Changing a minibinder against a molybdenum ABC transporter ATP-binding protein

Our target is this Nitrobacteraceae protein, or possibly one domain of it: MTETPPDSDPARIAAIVYRAEDDVDGLLAAFAFERLRAGDRLGGLVQRNIKDATGRRVDMQLIDLMTGQAIGISQMLGGSAGSCKLDAAGLAESAQAVSRAVAAEVALVVINKFSKQEATGHGLRSEFAEAMVAGLPLLTAVPEKCADAWRDFIGDGGAELPCTRAAVEAWWREAAPADSHHALCAQAPTARTAEQPADDRDWLWRTIC

Our starting binder has 79 residues: RRRRRRKLERMLRRMHRFFRRQFRFYDAQAAPPPADFDDDDDDDDDYFYYRSPPPSSAEQRAWFLRLLLRALRRFFRAA

Co-folded model of the target and the binder:
């Protein structure tokens, strides 16, 4: 057998395997924005959920980590409700966000979810493949029900993490490139976040930029 | 040069194994999610209304070639 290395490097690819009660979206977003604030070059997508005063989710956004812009969504509370789900144009825009991050060779690619669409051959499955083939560190979230599909997709090489900040931070300490990726912090989305849409609960974008 | 050639060979072997796995996935016609996938949280996790048709064999080969060419371009630019 000549296959010595695994399909992926276990230290470089991780999935947070989560259950319905976990706030995985909040965890990923908080982690990603703290890394951006610290000067790490991140790209790709995180999900942010918009909730009303009772805590009920009333909208969802995908945020492009390189630009700070929300993808395919109008302001929920300021006018007609934007789609909580994205059409073909939103999918294309999300795919471009991931492809740009890979082309820029960011220190970490984040893709918000590998879930039912990706498990069945759709959604961002191609962009997962693009990031993996590029060999960049990759972090995503996988619902428990999709964990078998994720394992089939990635092969034997990925790490699976519990939905805790400590686990993600420990993984990143081992996966992060040891060299000068921090020297590229000037690529962080600084000026654009000052003109973000009226989702004013995204304090990290205003603070970083 | 020997280190660079070995890196290229490892990259190509990883891509070969990965794409063989993906081709088997599409050849088996990605199964619909099991009925036990369908709880309310799965709907919230699916961001896209749009669901493209499954790729044909030709589209799968084009996809592989595109990623291979990008990986080769990156590899030789870094050298």
């Amino acid at each position: 057998m000549t296959e010595t290395p695994p399909d992926s490097d276990p230290a470089r690819i991780a999935a947070i395997v989560y259950r319905a009660e976990d706030d995985v979206d909040g965890l990923l977003a908080a982690f990603a924005f703290e890394r951006l604030r610290a000067g790490d070059r991140l790209g790709g997508l995180v999900q942010r959920n918009i909730k009303d005063a009772t805590g009920r989710r009333v909208d969802m956004q995908l945020i492009d980590l390189m630009t700070g812009q929300a993808i395919g969504i109008s302001q929920m509370l300021g006018g007609s409700a934007g789609s909580c789900k994205l059409d073909a144009a939103g999918l294309a825009e999300s795919a471009q966000a991931v492809s740009r991050a890979v082309a820029a060779e960011v220190a970490l690619v984040v893709i918000n979810k590998f879930s039912k669409q990706e498990a069945t051959g759709h959604g961002l499955r191609s962009e997962f493949a693009e990031a993996m083939v590029a060999g960049l560190p990759l972090l995503t979230a996988v619902p428990e029900k999709c964990a078998d599909a994720w394992r089939d997709f990635i092969g034997d090489g990925g790490a699976e993490l519990p939905c805790t900040r400590a686990a993600v931070e420990a993984w990143w300490r081992e996966a992060a490139p040891a060299d000068s990726h921090h020297a590229l912090c000037a690529q962080a989305p600084t000026a654009r976040t000052a003109e973000q849409p009226a989702d004013d609960r995204d304090w990290l974008w205003r603070t970083i930029c | 040069r020997r280190r660079r050639r070995r890196k290229l060979e490892r990259m190509l072997r990883r891509m070969h194994r990965f794409f063989r796995r993906q081709f088997r996935f599409y050849d088996a016609q990605a199964a619909p999610p099991p009925a036990d996938f369908d709880d309310d949280d799965d709907d919230d996790d699916d961001y896209f209304y749009y669901r493209s048709p499954p790729p044909s064999s030709a589209e799968q080969r084009a996809w592989f070639l595109r990623l291979l060419l990008r990986a080769l371009r990156r590899f030789f630019r870094a050298a």

Let's look at the site. The binder's two helices meet a largely hydrophobic surface formed by target Ala129, Met132, Val133 and Phe153, with Glu105 and Glu130 nearby. The long loop between those helices runs along target Leu86, near Leu62 and Leu91. Every structure and binding outcome here comes from prediction, and nothing has been measured. Each round changes binder residues in the parent sequence, meaning the best design so far.

Round 1. Swap in Met15→Gln + Phe19→Leu + Tyr26→Ile and the binder ends up a weaker binder in the prediction. Gln15 still touches target Val133 and adds a backbone hydrogen bond, but Leu19 loses hold of that valine, and Ile26 cannot make the tyrosine's bond to target Gly121. The binder shifts, and the lost aromatic contacts may be the cost. We keep the parent.

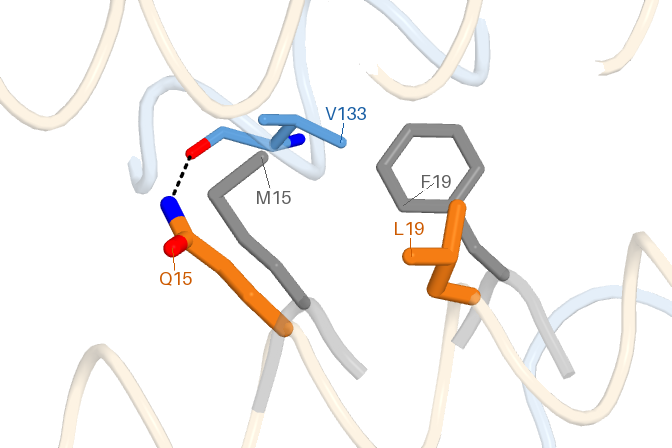
Met15→Gln and Phe19→Leu beside target Val133, with old side chains gray, new ones orange and target residues blue. Here and below, any dashes link polar atoms that lie close in one sampled model; a bond that most other predictions lack is treated as absent in the text.

Round 2. The Phe18→Ile + Phe25→Val + Arg74→His form is predicted to grip the target far less tightly, and we discard it. In the parent, Phe18 sits against target Ala129, Met132, Val133 and Phe153, Phe25 covers target Thr120, Gly121 and Arg125, and Arg74 pairs with target Glu105. Smaller side chains may leave gaps, but the variant has no reliable placement to inspect.

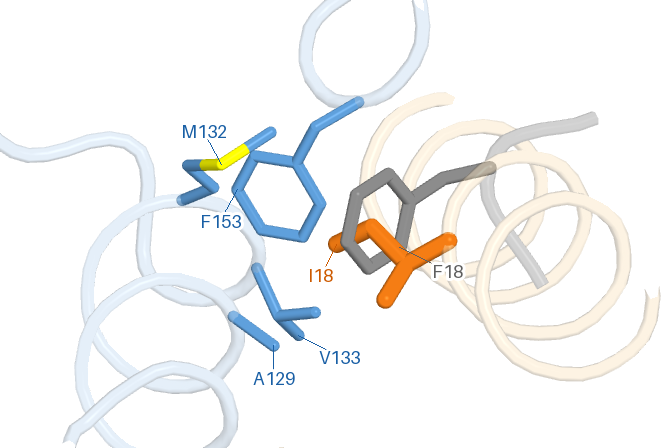
Phe18→Ile with target Ala129, Met132, Val133 and Phe153.

Round 3. With Arg10→Lys + Asp45→Thr + Tyr50→His, predicted binding is preserved. Position 10 has no lasting contact either way, and His50 keeps target Ala88 while losing Asp87. Thr45 gives up the hydrogen bond to target Tyr18, but binder Asp44 takes it over, perhaps compensating. A tie leaves the parent in place.

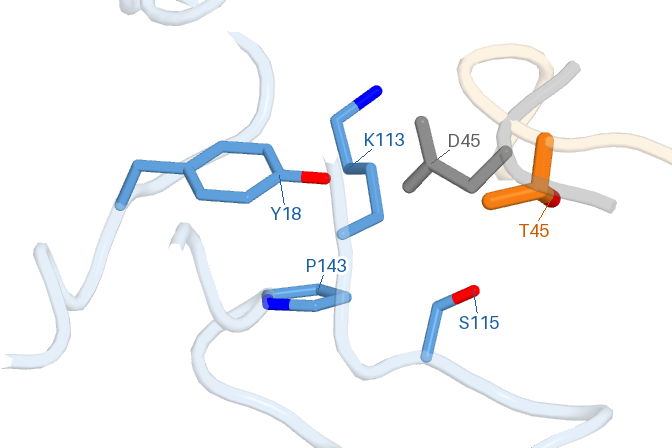
Asp45→Thr with target Tyr18, Lys113, Ser115 and Pro143.

Round 4. Swap in Phe19→Tyr + Asp46→Lys + Pro54→Asn and we get a weaker predicted binder, so the parent stays. Tyr19 loses target Val133, Lys46 loses target Gln117, and position 54 remains peripheral. As the binder shifts, its Arg51 also stops bonding to target Thr120 and His122. Both Phe19 replacements have now lost the valine, although other changes could share the blame.

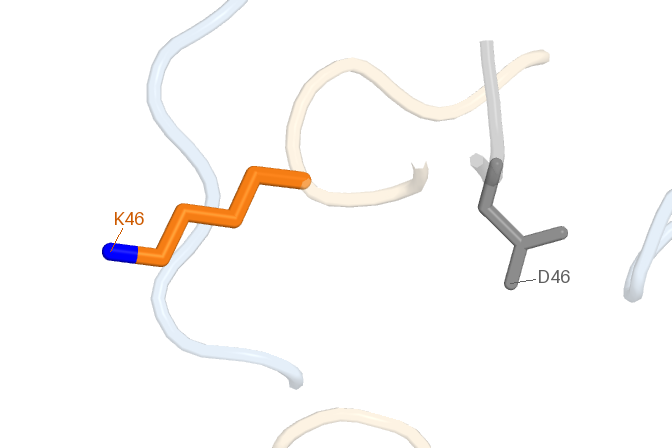
Asp46→Lys, with the old binder overlaid on the new position and no target residue near enough to draw.

Round 5. The Asp44→Asn + Asp45→Pro form is expected to grip about as tightly as the parent, which we keep. In the loop, position 44 only grazes the target, and Pro45 drops the bond to target Tyr18. Binder Tyr47 also slips off target Gln47 and Met60. These contacts appear dispensable.

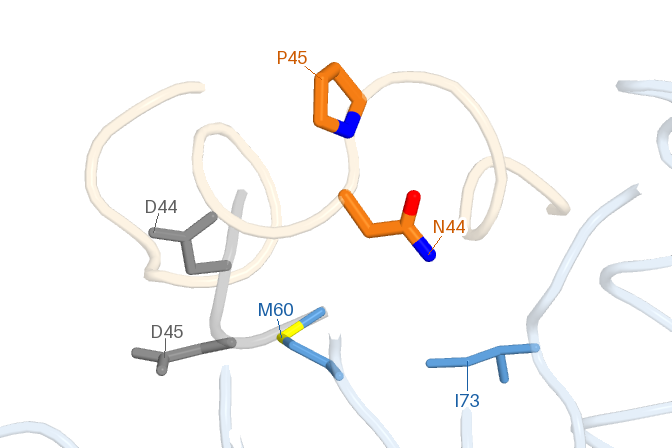
Asp44→Asn and Asp45→Pro near target Met60 and Ile73, with the old binder overlaid on the new position.

Round 6. For Arg14→Ile + Phe37→Tyr + Asp38→Lys, modelled binding is preserved, and we move on without them. Ile14, in the first helix, loses the arginine's contact with target Asp7. Loop positions 37 and 38 touch little before or after, which may be why even a charge reversal is tolerated.

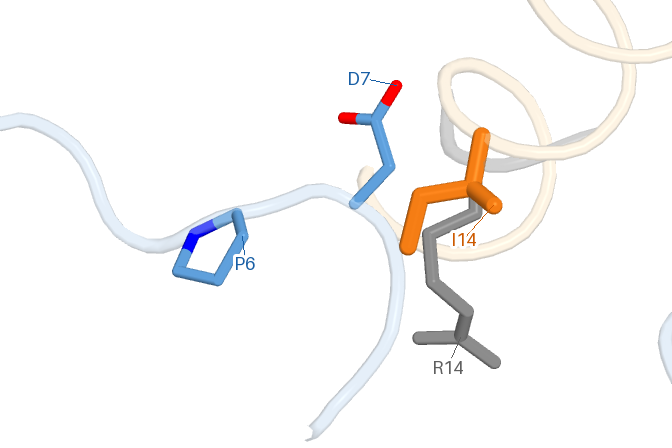
Arg14→Ile beside target Pro6 and Asp7.

Round 7. Swap in Phe48→Pro + Ser52→Thr + Arg70→Ala and predicted binding ends up much like the parent's. Phe48 had nestled among target Leu86, Leu91, Ser94 and Leu124; Pro48 instead meets Leu62 and pairs backbones with Leu86. Thr52 reaches target Leu91 and bonds to Gly123, while Ala70 forfeits the salt bridge to target Glu130. Gains may offset losses, and the parent stands.

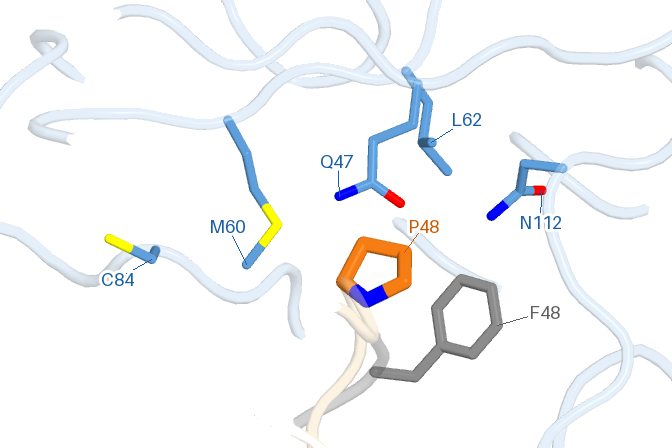
Phe48→Pro near target Gln47, Met60, Leu62, Cys84 and Asn112, with the old binder overlaid on the new position.

Round 8. The Phe18→Ile + Asp38→Tyr + Ser52→Tyr form has a far looser predicted grip and is dropped. Ile18 still touches target Ala129, Met132 and Val133 but misses Phe153, and binder Arg21 and Gln22 lose backbone bonds to target Ile154 and Phe153. Tyr38 only brushes the surface, and Tyr52 loses the bond to target His122. The recurring Phe18 change is a suspect, though never tested alone.

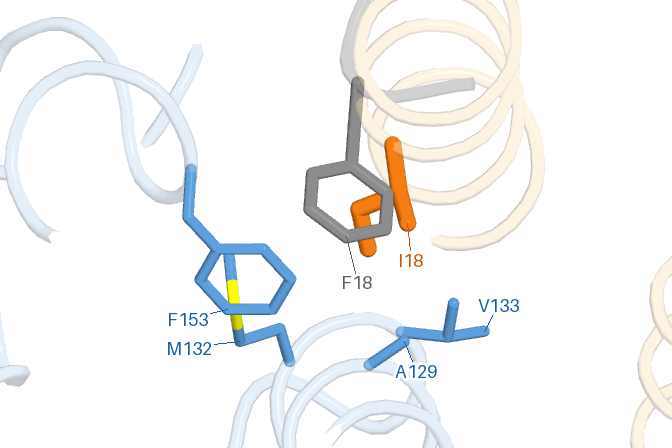
Phe18→Ile against target Ala129, Met132, Val133 and Phe153.

Round 9. With Phe18→Asp + Asp42→Phe + Tyr47→Leu, predicted binding is greatly diminished, and the parent stays. Asp42 was marginal, while Tyr47 lay against target Gln47, Met60 and Leu62. No dependable complex emerges, so we can only infer that a carboxylate suits Phe18's hydrophobic surroundings poorly.

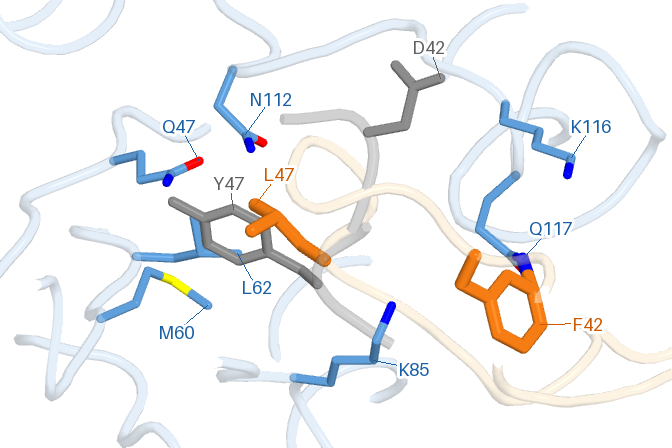
Tyr47→Leu and Asp42→Phe with target Gln47, Met60, Leu62, Lys85, Asn112, Lys116 and Gln117.

Round 10. Swap in Asp39→Tyr + Asp43→Glu and the binder ends up level with the parent in predicted strength. Position 39 stays out of contact. The longer Glu43 forms a salt bridge with target Lys145, while binder Tyr47 loses target Gln47. With no net benefit, neither change is kept.

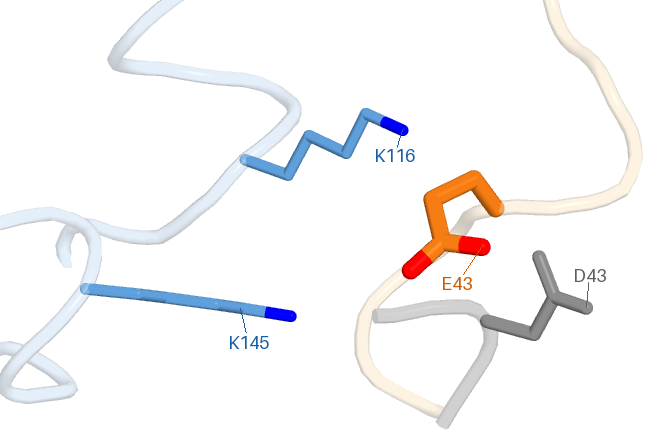
Asp43→Glu near target Lys116 and Lys145, with the old binder overlaid on the new position.

Round 11. The Tyr47→Pro + Ala78→Arg form is predicted to grip more tightly and becomes the parent sequence. Pro47 gives up target Gln47 but keeps Met60, Leu62 and the backbone pairing with Leu86; its ring may steady the loop. In the second helix, Arg78 adds a salt bridge to target Glu105 where alanine had no lasting contact. Either change, or both, could be responsible.

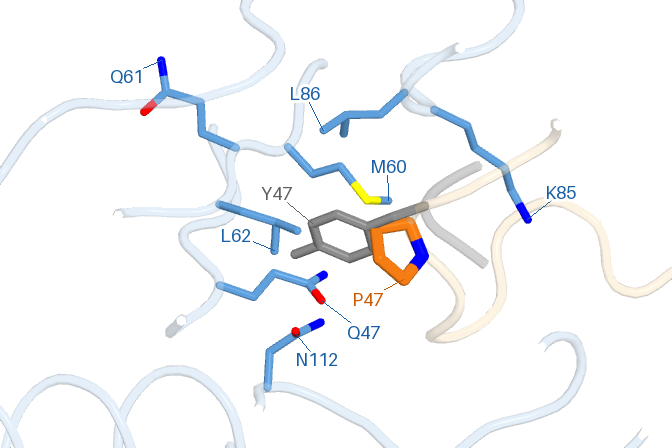
Tyr47→Pro among target Gln47, Met60, Gln61, Leu62, Lys85, Leu86 and Asn112.

Round 12. For Tyr26→Phe + Arg51→Gln, computed binding is preserved, so the parent is unchanged. Position 26 now only skims target Gly121 and Arg125, with or without its hydroxyl. Gln51 still leans on target His122 but loses the hydrogen bond to it and the contact with Gln117. The positive charge seems optional.

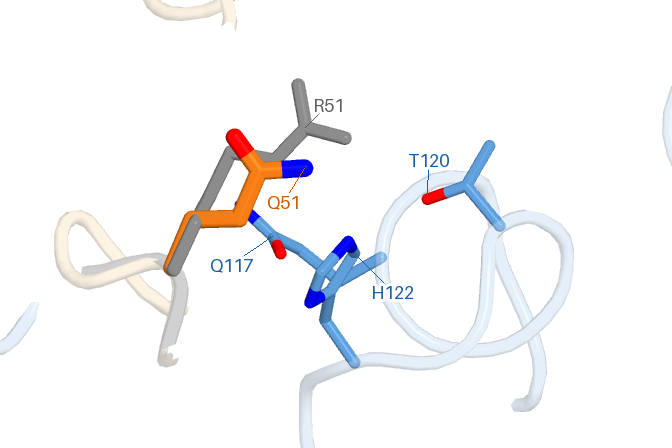
Arg51→Gln with target Gln117, Thr120 and His122.

Round 13. Swap in Met15→Ile + Ala35→Gln + Trp63→Tyr and we have a stronger predicted binder, which we carry forward. Ile15 keeps target Val133, and position 35 stays clear of the target. Tyr63, in the second helix, bonds to the backbone of target Ser126 and gives up Ala129. Binder Arg14 gains backbone bonds to target Met132 and Val133, so the helices may sit better, though no single change can take credit.

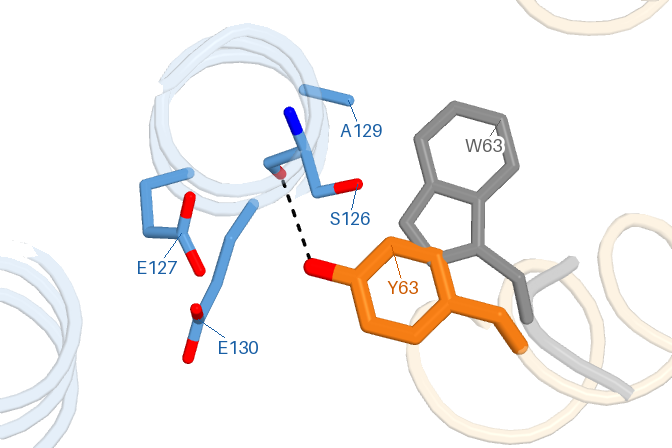
Trp63→Tyr with target Ser126, Glu127, Ala129 and Glu130.

Round 14. The Lys7→Arg + Tyr50→Gly + Pro53→Ala form grips about as tightly in the model, and is set aside. Positions 7 and 53 contribute little contact. Gly50 abandons the tyrosine's contacts with target Asp87, Ala88 and Leu91, but binder Asp46 gains bonds to target Ser115 and Lys116, possibly making up the difference.

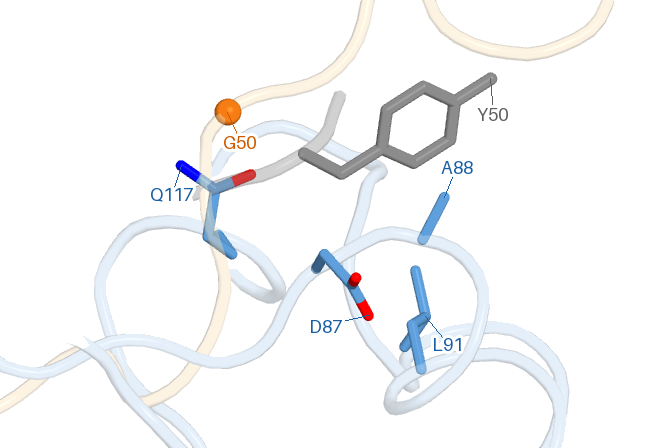
Tyr50→Gly with target Asp87, Ala88, Leu91 and Gln117.

Round 15. With Phe25→Tyr + Arg74→Gln, predicted binding is sharply diminished, and we keep the parent. Tyr25 adds bonds to the backbone of target Ala119 and Gly121 but loses Thr120. Neutral Gln74 only grazes target Glu105, where arginine rested. These modest differences don't readily explain so large a drop. As in round 2, positions 25 and 74 change together, so we cannot separate them.

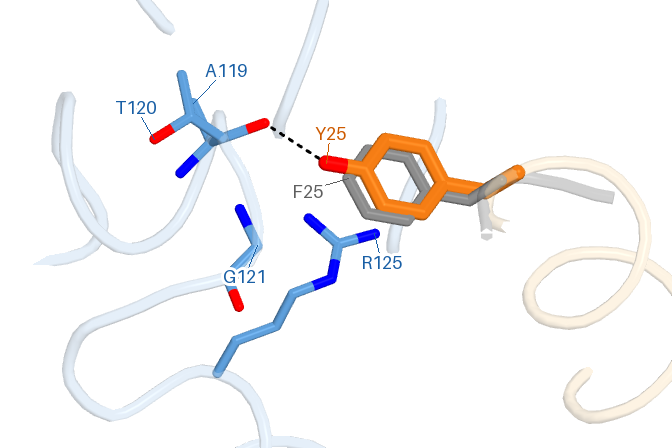
Phe25→Tyr with target Ala119, Thr120, Gly121 and Arg125.

Round 16. Swap in Lys7→Arg + Tyr50→Gly and predicted binding ends up matching the parent, which stays. This is round 14 with Pro53 retained. Arg7 remains out of contact, and Gly50 trades the ring's contacts for a backbone bond to target Gln117. Again, the loop seems to manage without this tyrosine.

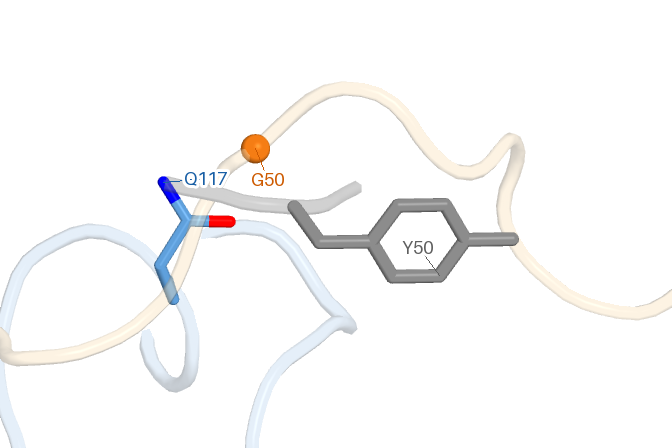
Tyr50→Gly near target Gln117, with the old binder overlaid on the new position.

Round 17. The Pro47→Tyr + Phe48→Tyr + Arg51→Asn form is expected to grip about as tightly, and is not adopted. Tyr47 loses the backbone pairing with target Leu86, Tyr48 leaves the leucine cluster for target Lys85, and Asn51 lets go of target Thr120 and His122. The contacts don't explain why so much loss is tolerated.

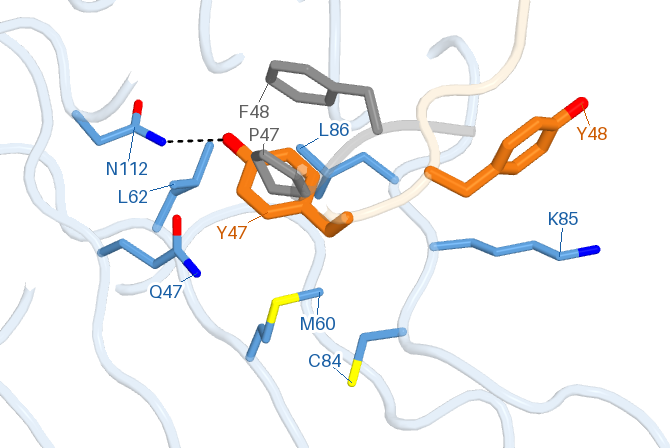
Pro47→Tyr and Phe48→Tyr with target Gln47, Met60, Leu62, Cys84, Lys85, Leu86 and Asn112.

The best design overall comes from round 13 and carries Met15→Ile + Ala35→Gln + Tyr47→Pro + Trp63→Tyr + Ala78→Arg. It is predicted to bind better than the start, with a confidently modelled interface.

Here is its sequence: RRRRRRKLERMLRRIHRFFRRQFRFYDAQAAPPPQDFDDDDDDDDDPFYYRSPPPSSAEQRAYFLRLLLRALRRFFRRA

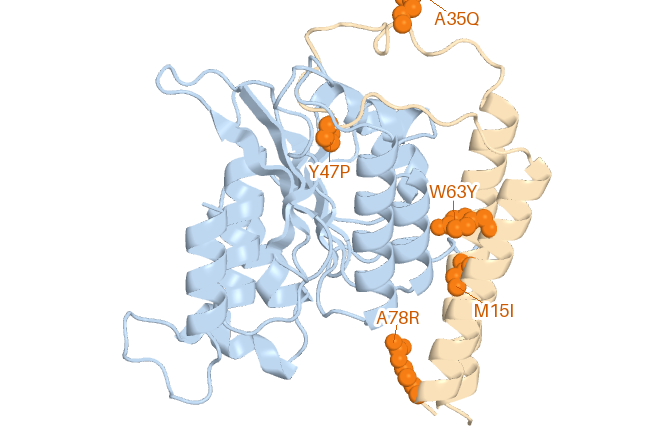
The final complex, with the target pale blue, the binder pale orange and side chains that differ from the start as orange spheres.

So what does this target want? The predictions favor a hydrophobic face on the first helix: Phe18 reaching target Phe153, Ile15 and Phe19 against target Val133, and Phe25 over target Thr120 and Gly121. Around these, polar Arg14, Arg21 and Gln22 bond to the target backbone. On the second helix, they favor Tyr63 at target Ser126, hydrophobic Leu67 near target Ala129, and positive arginines at 74, 77 and 78 around target Glu105.

The loop is more forgiving. The favored version has Pro47 and Tyr49 pairing backbones with target Leu86 and Phe48 among the target's leucines, but many loop side chains can change with little predicted effect.

The predictions argue against making position 18 smaller or charged, replacing Phe19, or changing Phe25 and Arg74 together, although each warning rests on combined changes. An extra hydrogen bond or salt bridge is no guarantee of better predicted binding.